Side-chain changes in a minibinder against a PqqD family protein

The target was a PqqD family protein from Acidobacteriota.

Target sequence: MNSFPDEAFLAVVPFQALSSEPGEDGTVVLIRPKILSKRWTWLLRMMKKPNYRVKLDARGTAVWQACDGVRTVAEVAQVVAEAFPGEPDAIHRTALFIRELARGQFINLFHRPDPLS

Starting binder sequence: SEEEELEEAAGRRVVDRLRKEAEAAAGGSSDEALSIEDMIEILKVLEDFSRETRLKVYEIFREILERRQQ

The two are predicted to dock like this:
Amino acid sequence: MNSFPDEAFLAVVPFQALSSEPGEDGTVVLIRPKILSKRWTWLLRMMKKPNYRVKLDARGTAVWQACDGVRTVAEVAQVVAEAFPGEPDAIHRTALFIRELARGQFINLFHRPDPLS
Amino acid sequence: SEEEELEEAAGRRVVDRLRKEAEAAAGGSSDEALSIEDMIEILKVLEDFSRETRLKVYEIFREILERRQQ
């Protein structure tokens, strides 16, 4: 196994940062304001269509719904693998999708804090 | 059309406000400066506005960047 750079990412905790709406067939549509900077949010008021709408498929919906701010990337991937058994490279595909969600600012990434107990 | 007039009016308001923000930032600290990333993001969302509006915004950003090169 030579995927060790991904090992650090597997311990990161993804958390939904944006809203979603129900889509068709049990999927979700992610709602992303076109401007996220608080300084520039006034631009959104000048726009006719201030949001991007991103339709997720069933697998993407499962990833999104598992990004609860408690599960690590590894734990999200496990939940999704159980929901979609037999798919190849499930952990890598889920980790890649989570990276894409973070790049688009749909989620925030956190490190799991030290337990106080 | 009415829709085109509303879009151009919104574009003029955007340009006017960005000029005010640029003037305010010129007197502020570096923390208040418009970042390159902000400029790129703003230009991407202004793709829904007229070419003339986009060019005026580009001009404002170019002027800001030229002042930083002093």

All structures and binding effects described here were predicted by a model, and none is an experimental finding.

The first variant, E3G in the binder's first helix, was predicted to be deleterious compared with the starting design. E3 had made no consistent contact with the target, yet with glycine there the binder could not be placed with confidence. No lost contact explained this, although glycine may have loosened the start of the helix. The starting design remained the running best.

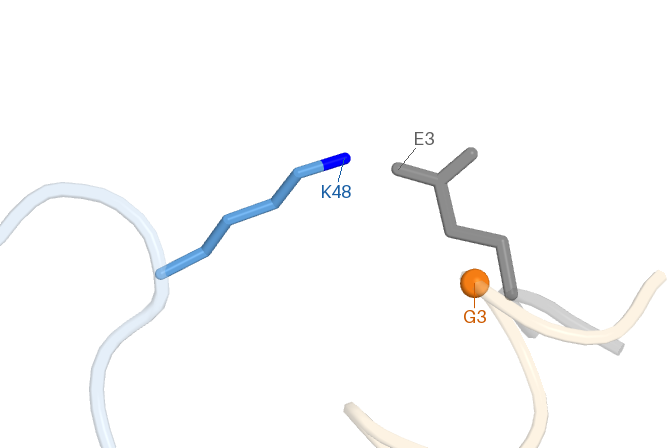
E3G laid onto the earlier design's pose near target K48, with the old side chain in gray, the new residue in orange and the target residue in blue. Only one of the repeated predictions is pictured each time, with dashes for its possible hydrogen bonds; some don't hold up in repeat predictions, and the text doesn't count them.

A33W, in the loop between the binder's first two helices, was predicted to be neutral. A33 had only grazed target R39, whereas W33 made a backbone hydrogen bond to R39 and rested against target W40. Binder E21 meanwhile lost its own contact with W40, so the gain and loss may have cancelled. The change was not kept.

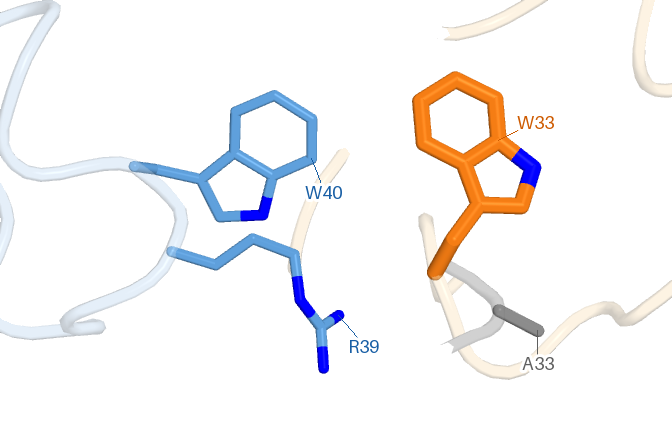
A33W with target R39 and W40.

The prediction for V14A, in the first helix, was deleterious. V14 had nestled against a hydrophobic patch formed by target W42, L43 and M46, and the alanine variant had no reliable binding arrangement. Alanine lacks valine's two branching methyl groups and probably covered too little of that patch. Valine stayed.

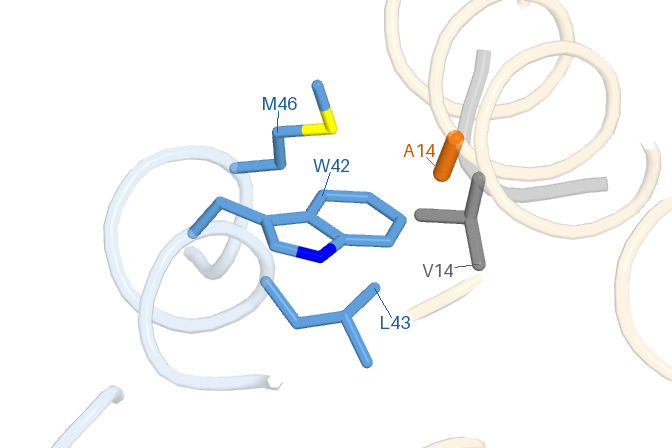
V14A with target W42, L43 and M46.

E41A, in the second helix, was also predicted to be deleterious. The glutamate had lain against target I35, and without it the model could not settle on a complex. Although charged at its tip, glutamate has a nonpolar stem that can cover a hydrophobic neighbor, and alanine may have lacked the reach. The starting design still stood.

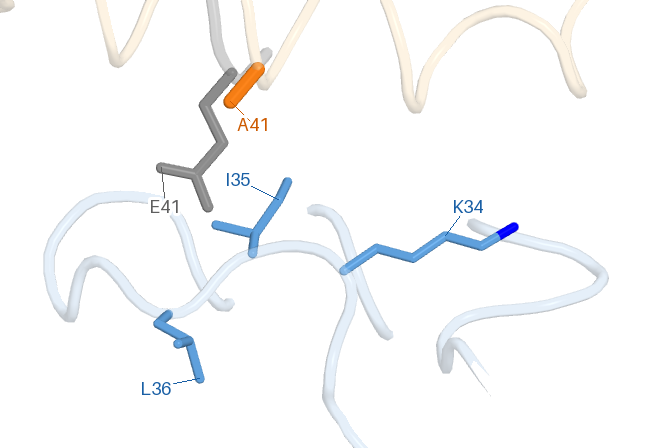
E41A with target K34, I35 and L36.

E47D shortened an acidic side chain in the loop after the second helix and was predicted to be beneficial. Neither residue held a steady contact with the target, and the differences appeared elsewhere. Binder A10 came against target M46, while binder D48 gave up a salt bridge with target K34 to lie along target K48 and hydrogen-bond to its backbone. The effect seemed indirect, perhaps through a loop shape that aspartate favored. This variant became the running best.

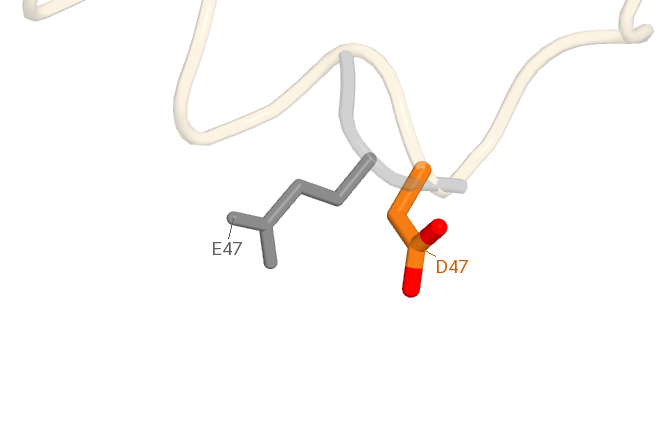
E47D, with no target residue close enough to be drawn.

Made on that new background, K44E in the second helix was predicted to be neutral. Neither lysine nor glutamate engaged the target consistently, which probably explained why a full charge reversal mattered so little. Lysine was retained.

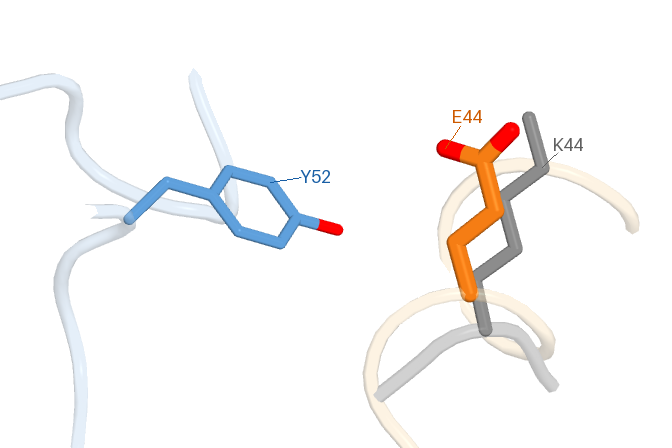
K44E with target Y52.

V14S was predicted to be strongly deleterious and was discarded. Where valine had met target W42, L43 and M46, serine left the binder without a dependable placement. Serine is both small and polar, and its hydroxyl is costly to bury among nonpolar side chains. Together with V14A, this suggested that the patch needed hydrophobic bulk from binder position 14.

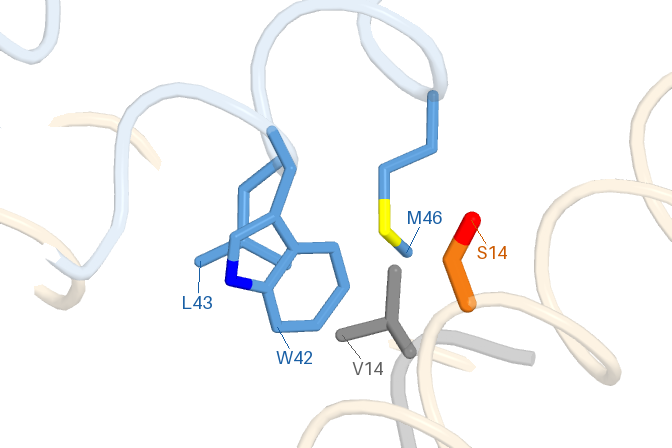
V14S with target W42, L43 and M46.

For E41D, the model predicted a strongly deleterious effect. E41 had leaned on target I35, but no credible complex emerged with aspartate. Because the change kept the charge and removed only one methylene group, a negative charge alone was apparently not enough at this position. The running best still carried only E47D.

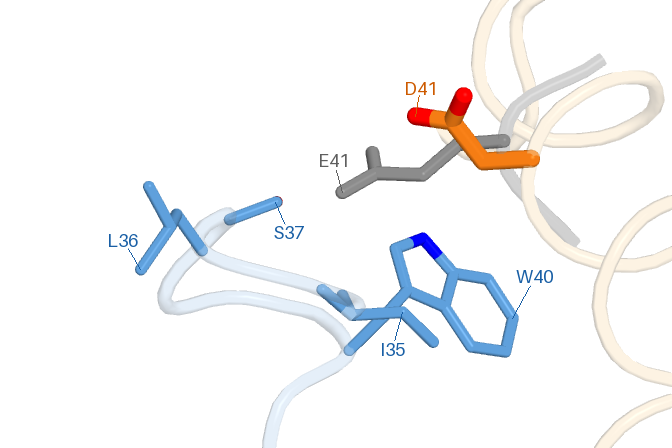
E41D with target I35, L36, S37 and W40.

V45A, near the end of the second helix, was predicted to be beneficial. Valine had touched target K34, I35 and M47, and alanine kept the contacts with K34 and I35. Farther along the interface, binder E21 reached target W42, binder D38 formed a hydrogen bond to target S37, and the backbone hydrogen bond of binder A33 moved from target R39 to W40. Binder A10 lost target M46, and binder V14 lost target W42. The smaller side chain may have let the helix settle differently against the target loop containing I35 and S37. V45A joined E47D in the running best.

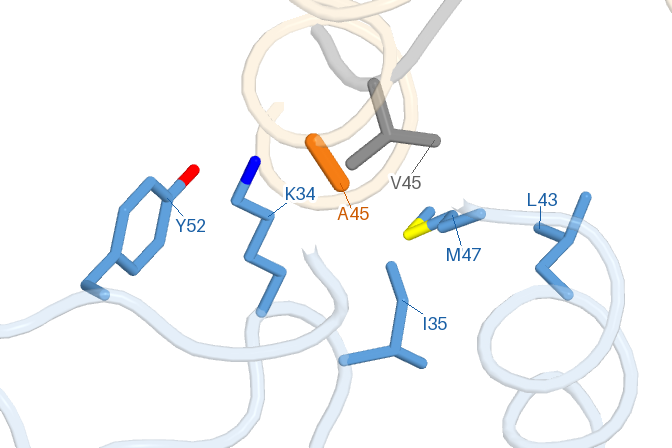
V45A with target K34, I35, L43, M47 and Y52.

E41D was then tried with A45 in place and was predicted to be deleterious. In this running best, E41 formed a salt bridge with target R32, lay against I35 and hydrogen-bonded to the backbone of L36 and S37. Aspartate merely brushed target K34 and I35. The hydrogen bonds from binder A33 to target W40 and from binder D38 to target S37 also disappeared, although binder A45 and F49 gained contact with target M47. The shorter side chain probably could not carry its carboxylate far enough to meet the arginine and the backbone amides. Glutamate was kept.

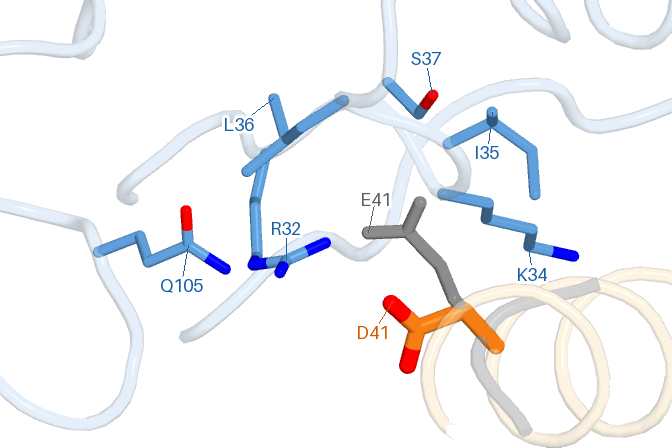
E41D with target R32, K34, I35, L36, S37 and Q105.

L18F placed an aromatic ring in the first helix, and its predicted effect was deleterious. Both leucine and phenylalanine contacted target W40 and W42, but their surroundings differed. Binder E21 lost target W42, and binder A33 lost its backbone hydrogen bond to target W40. In return, binder E32 met target R39, binder D38 hydrogen-bonded to target W40, binder F49 met target M46, and binder R17 was no longer close to the like charge of target R45. These mixed shifts gave no clear explanation, though the rigid ring may have fitted the tryptophans less well. L18 remained.

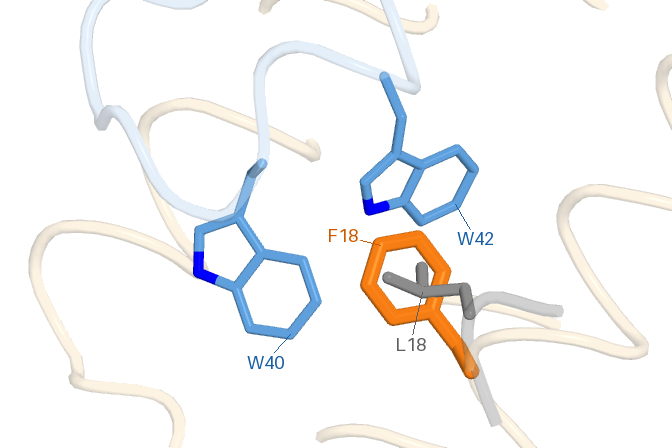
L18F with target W40 and W42.

A neutral effect was predicted for E7A, early in the first helix. E7 had formed a salt bridge with target K48, and alanine made no lasting contact. Binder D38 gained a hydrogen bond to target W40, while binder I42 lost target I35 and binder D48 lost its hold on target K49. The salt bridge seemed dispensable, as solvent-exposed charge pairs often are. The running best was unchanged.

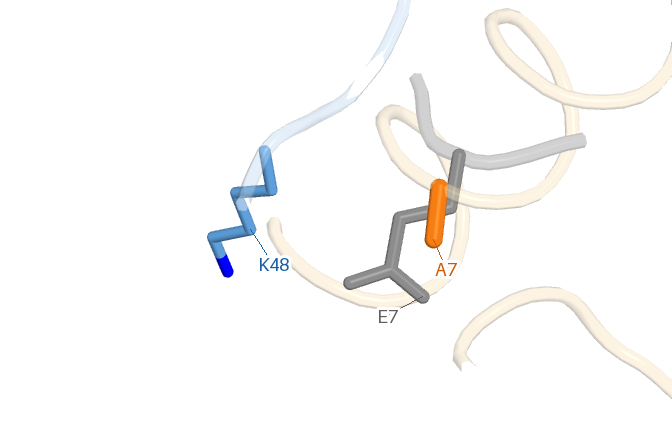
E7A with target K48.

R17F, also in the first helix, was predicted to be deleterious. Arginine had lain against target W42 while sitting near the positive charge of target R45. Phenylalanine removed that charge pairing, kept W42 and added target M46. However, binder L18 lost target W42, binder A33 lost its backbone hydrogen bond to target W40, and binder I42 lost target I35. A locally attractive replacement may therefore have disturbed the wider fit, and it was not carried forward.

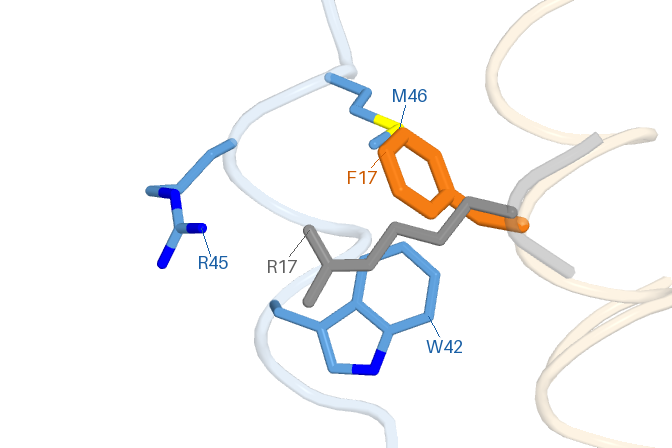
R17F with target W42, R45 and M46.

D48W, in the loop after the second helix, was predicted to be deleterious as well. Aspartate had made a salt bridge with target K34, touched target K49 and hydrogen-bonded to the K49 backbone. Tryptophan lay against target M47 and K48 but made neither polar interaction. Its added surface apparently did not compensate for them, and the change was dropped.

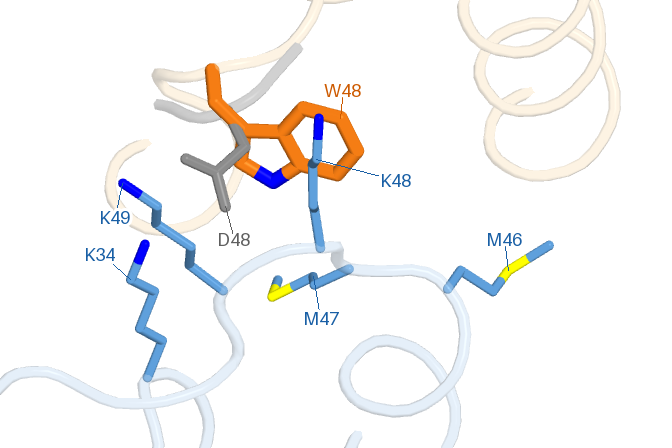
D48W with target K34, M46, M47, K48 and K49.

With A45W, the prediction was strongly deleterious. Alanine had sat against target K34 and I35, whereas the tryptophan variant could not be positioned reliably on the target. The large ring probably had no room there, a reading consistent with alanine having outperformed valine. A45 was retained.

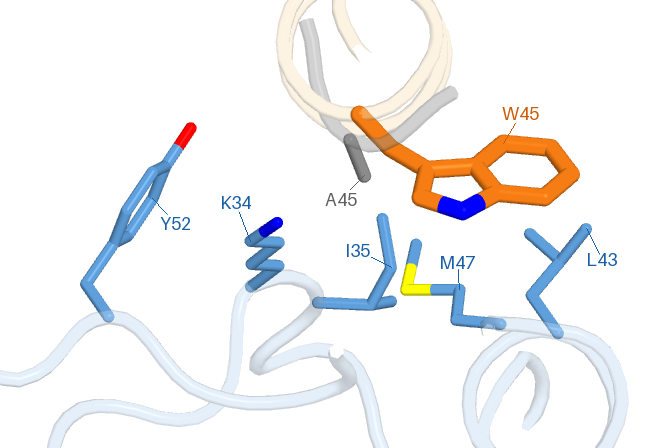
A45W with target K34, I35, L43, M47 and Y52.

D48E lengthened the acidic loop residue by one methylene group and was predicted to be beneficial. Glutamate gave up aspartate's salt bridge with target K34 and its packing against target K49. It instead ran alongside target M47 and K48 and hydrogen-bonded to the backbone of both K48 and K49. Tryptophan had reached M47 and K48 too without helping, so the advantage probably came from combining that contact with backbone hydrogen bonds. D48E was added to the running best.

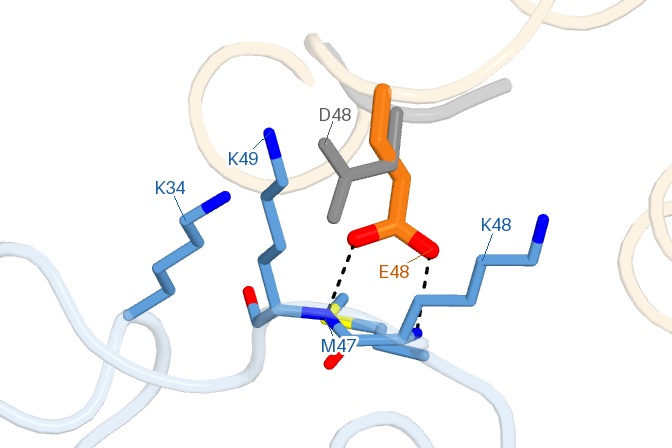
D48E with target K34, M47, K48 and K49.

The charge reversal E41K was predicted to be deleterious and was not kept. Glutamate's salt bridge with target R32 and its hydrogen bonds to the L36 and S37 backbone vanished, and lysine only skimmed target I35. Binder A25 and D38 lost contact with target W40, and D38 also lost its hydrogen bond to target S37. Lysine's charged amine cannot accept hydrogen bonds from backbone amides, and it was probably repelled by R32.

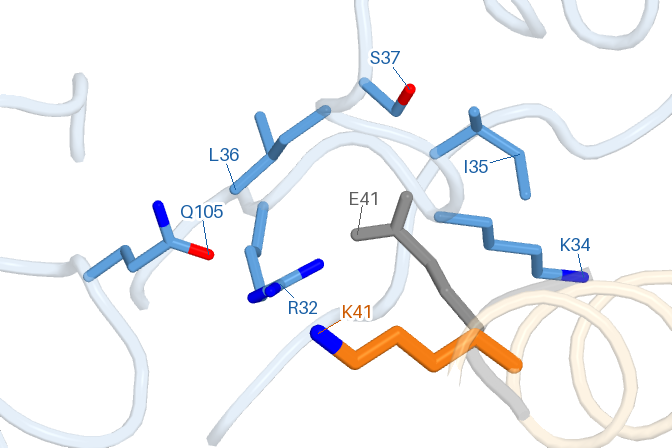
E41K with target R32, K34, I35, L36, S37 and Q105.

The best design overall carried V45A, E47D and D48E. It was predicted to be far better than the starting design, and its interface was modelled with confidence.

Final binder sequence: SEEEELEEAAGRRVVDRLRKEAEAAAGGSSDEALSIEDMIEILKALDEFSRETRLKVYEIFREILERRQQ

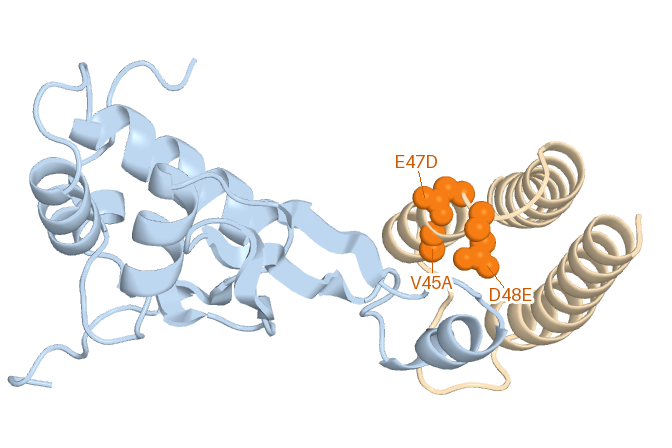
The whole final complex, with the target in pale blue, the binder in pale orange and the side chains changed by V45A, E47D and D48E as orange spheres.

The predictions favored a binder that covered the target's hydrophobic helical surface. In the final complex, binder L18, E21, A25, L34, D38 and I42 gathered around target W40, and binder R17, L18 and E21 met target W42. Binder I42 also touched target L43, and binder V14 touched target M46. Valine was preferred to smaller or polar residues at position 14, while leucine at 18 and arginine at 17 were each preferred to phenylalanine. The other positions in this group were never varied, so their importance rested on modelled contacts alone.

Along the target's loops, the predictions favored a small residue at binder position 45, against target K34 and I35, and glutamates able to reach the target backbone at positions 41 and 48. E41, which also paired with target R32, tolerated none of the replacements tried. Aspartate was preferred at binder position 47 and formed a salt bridge with target K34 in the final complex, although its benefit had appeared before that contact did. Charge at binder positions 7 and 44 mattered little. The changes to avoid, by these predictions, were glycine at position 3, shrinking V14, shortening E41 or reversing its charge, and adding aromatic bulk at positions 17, 18, 45 or 48.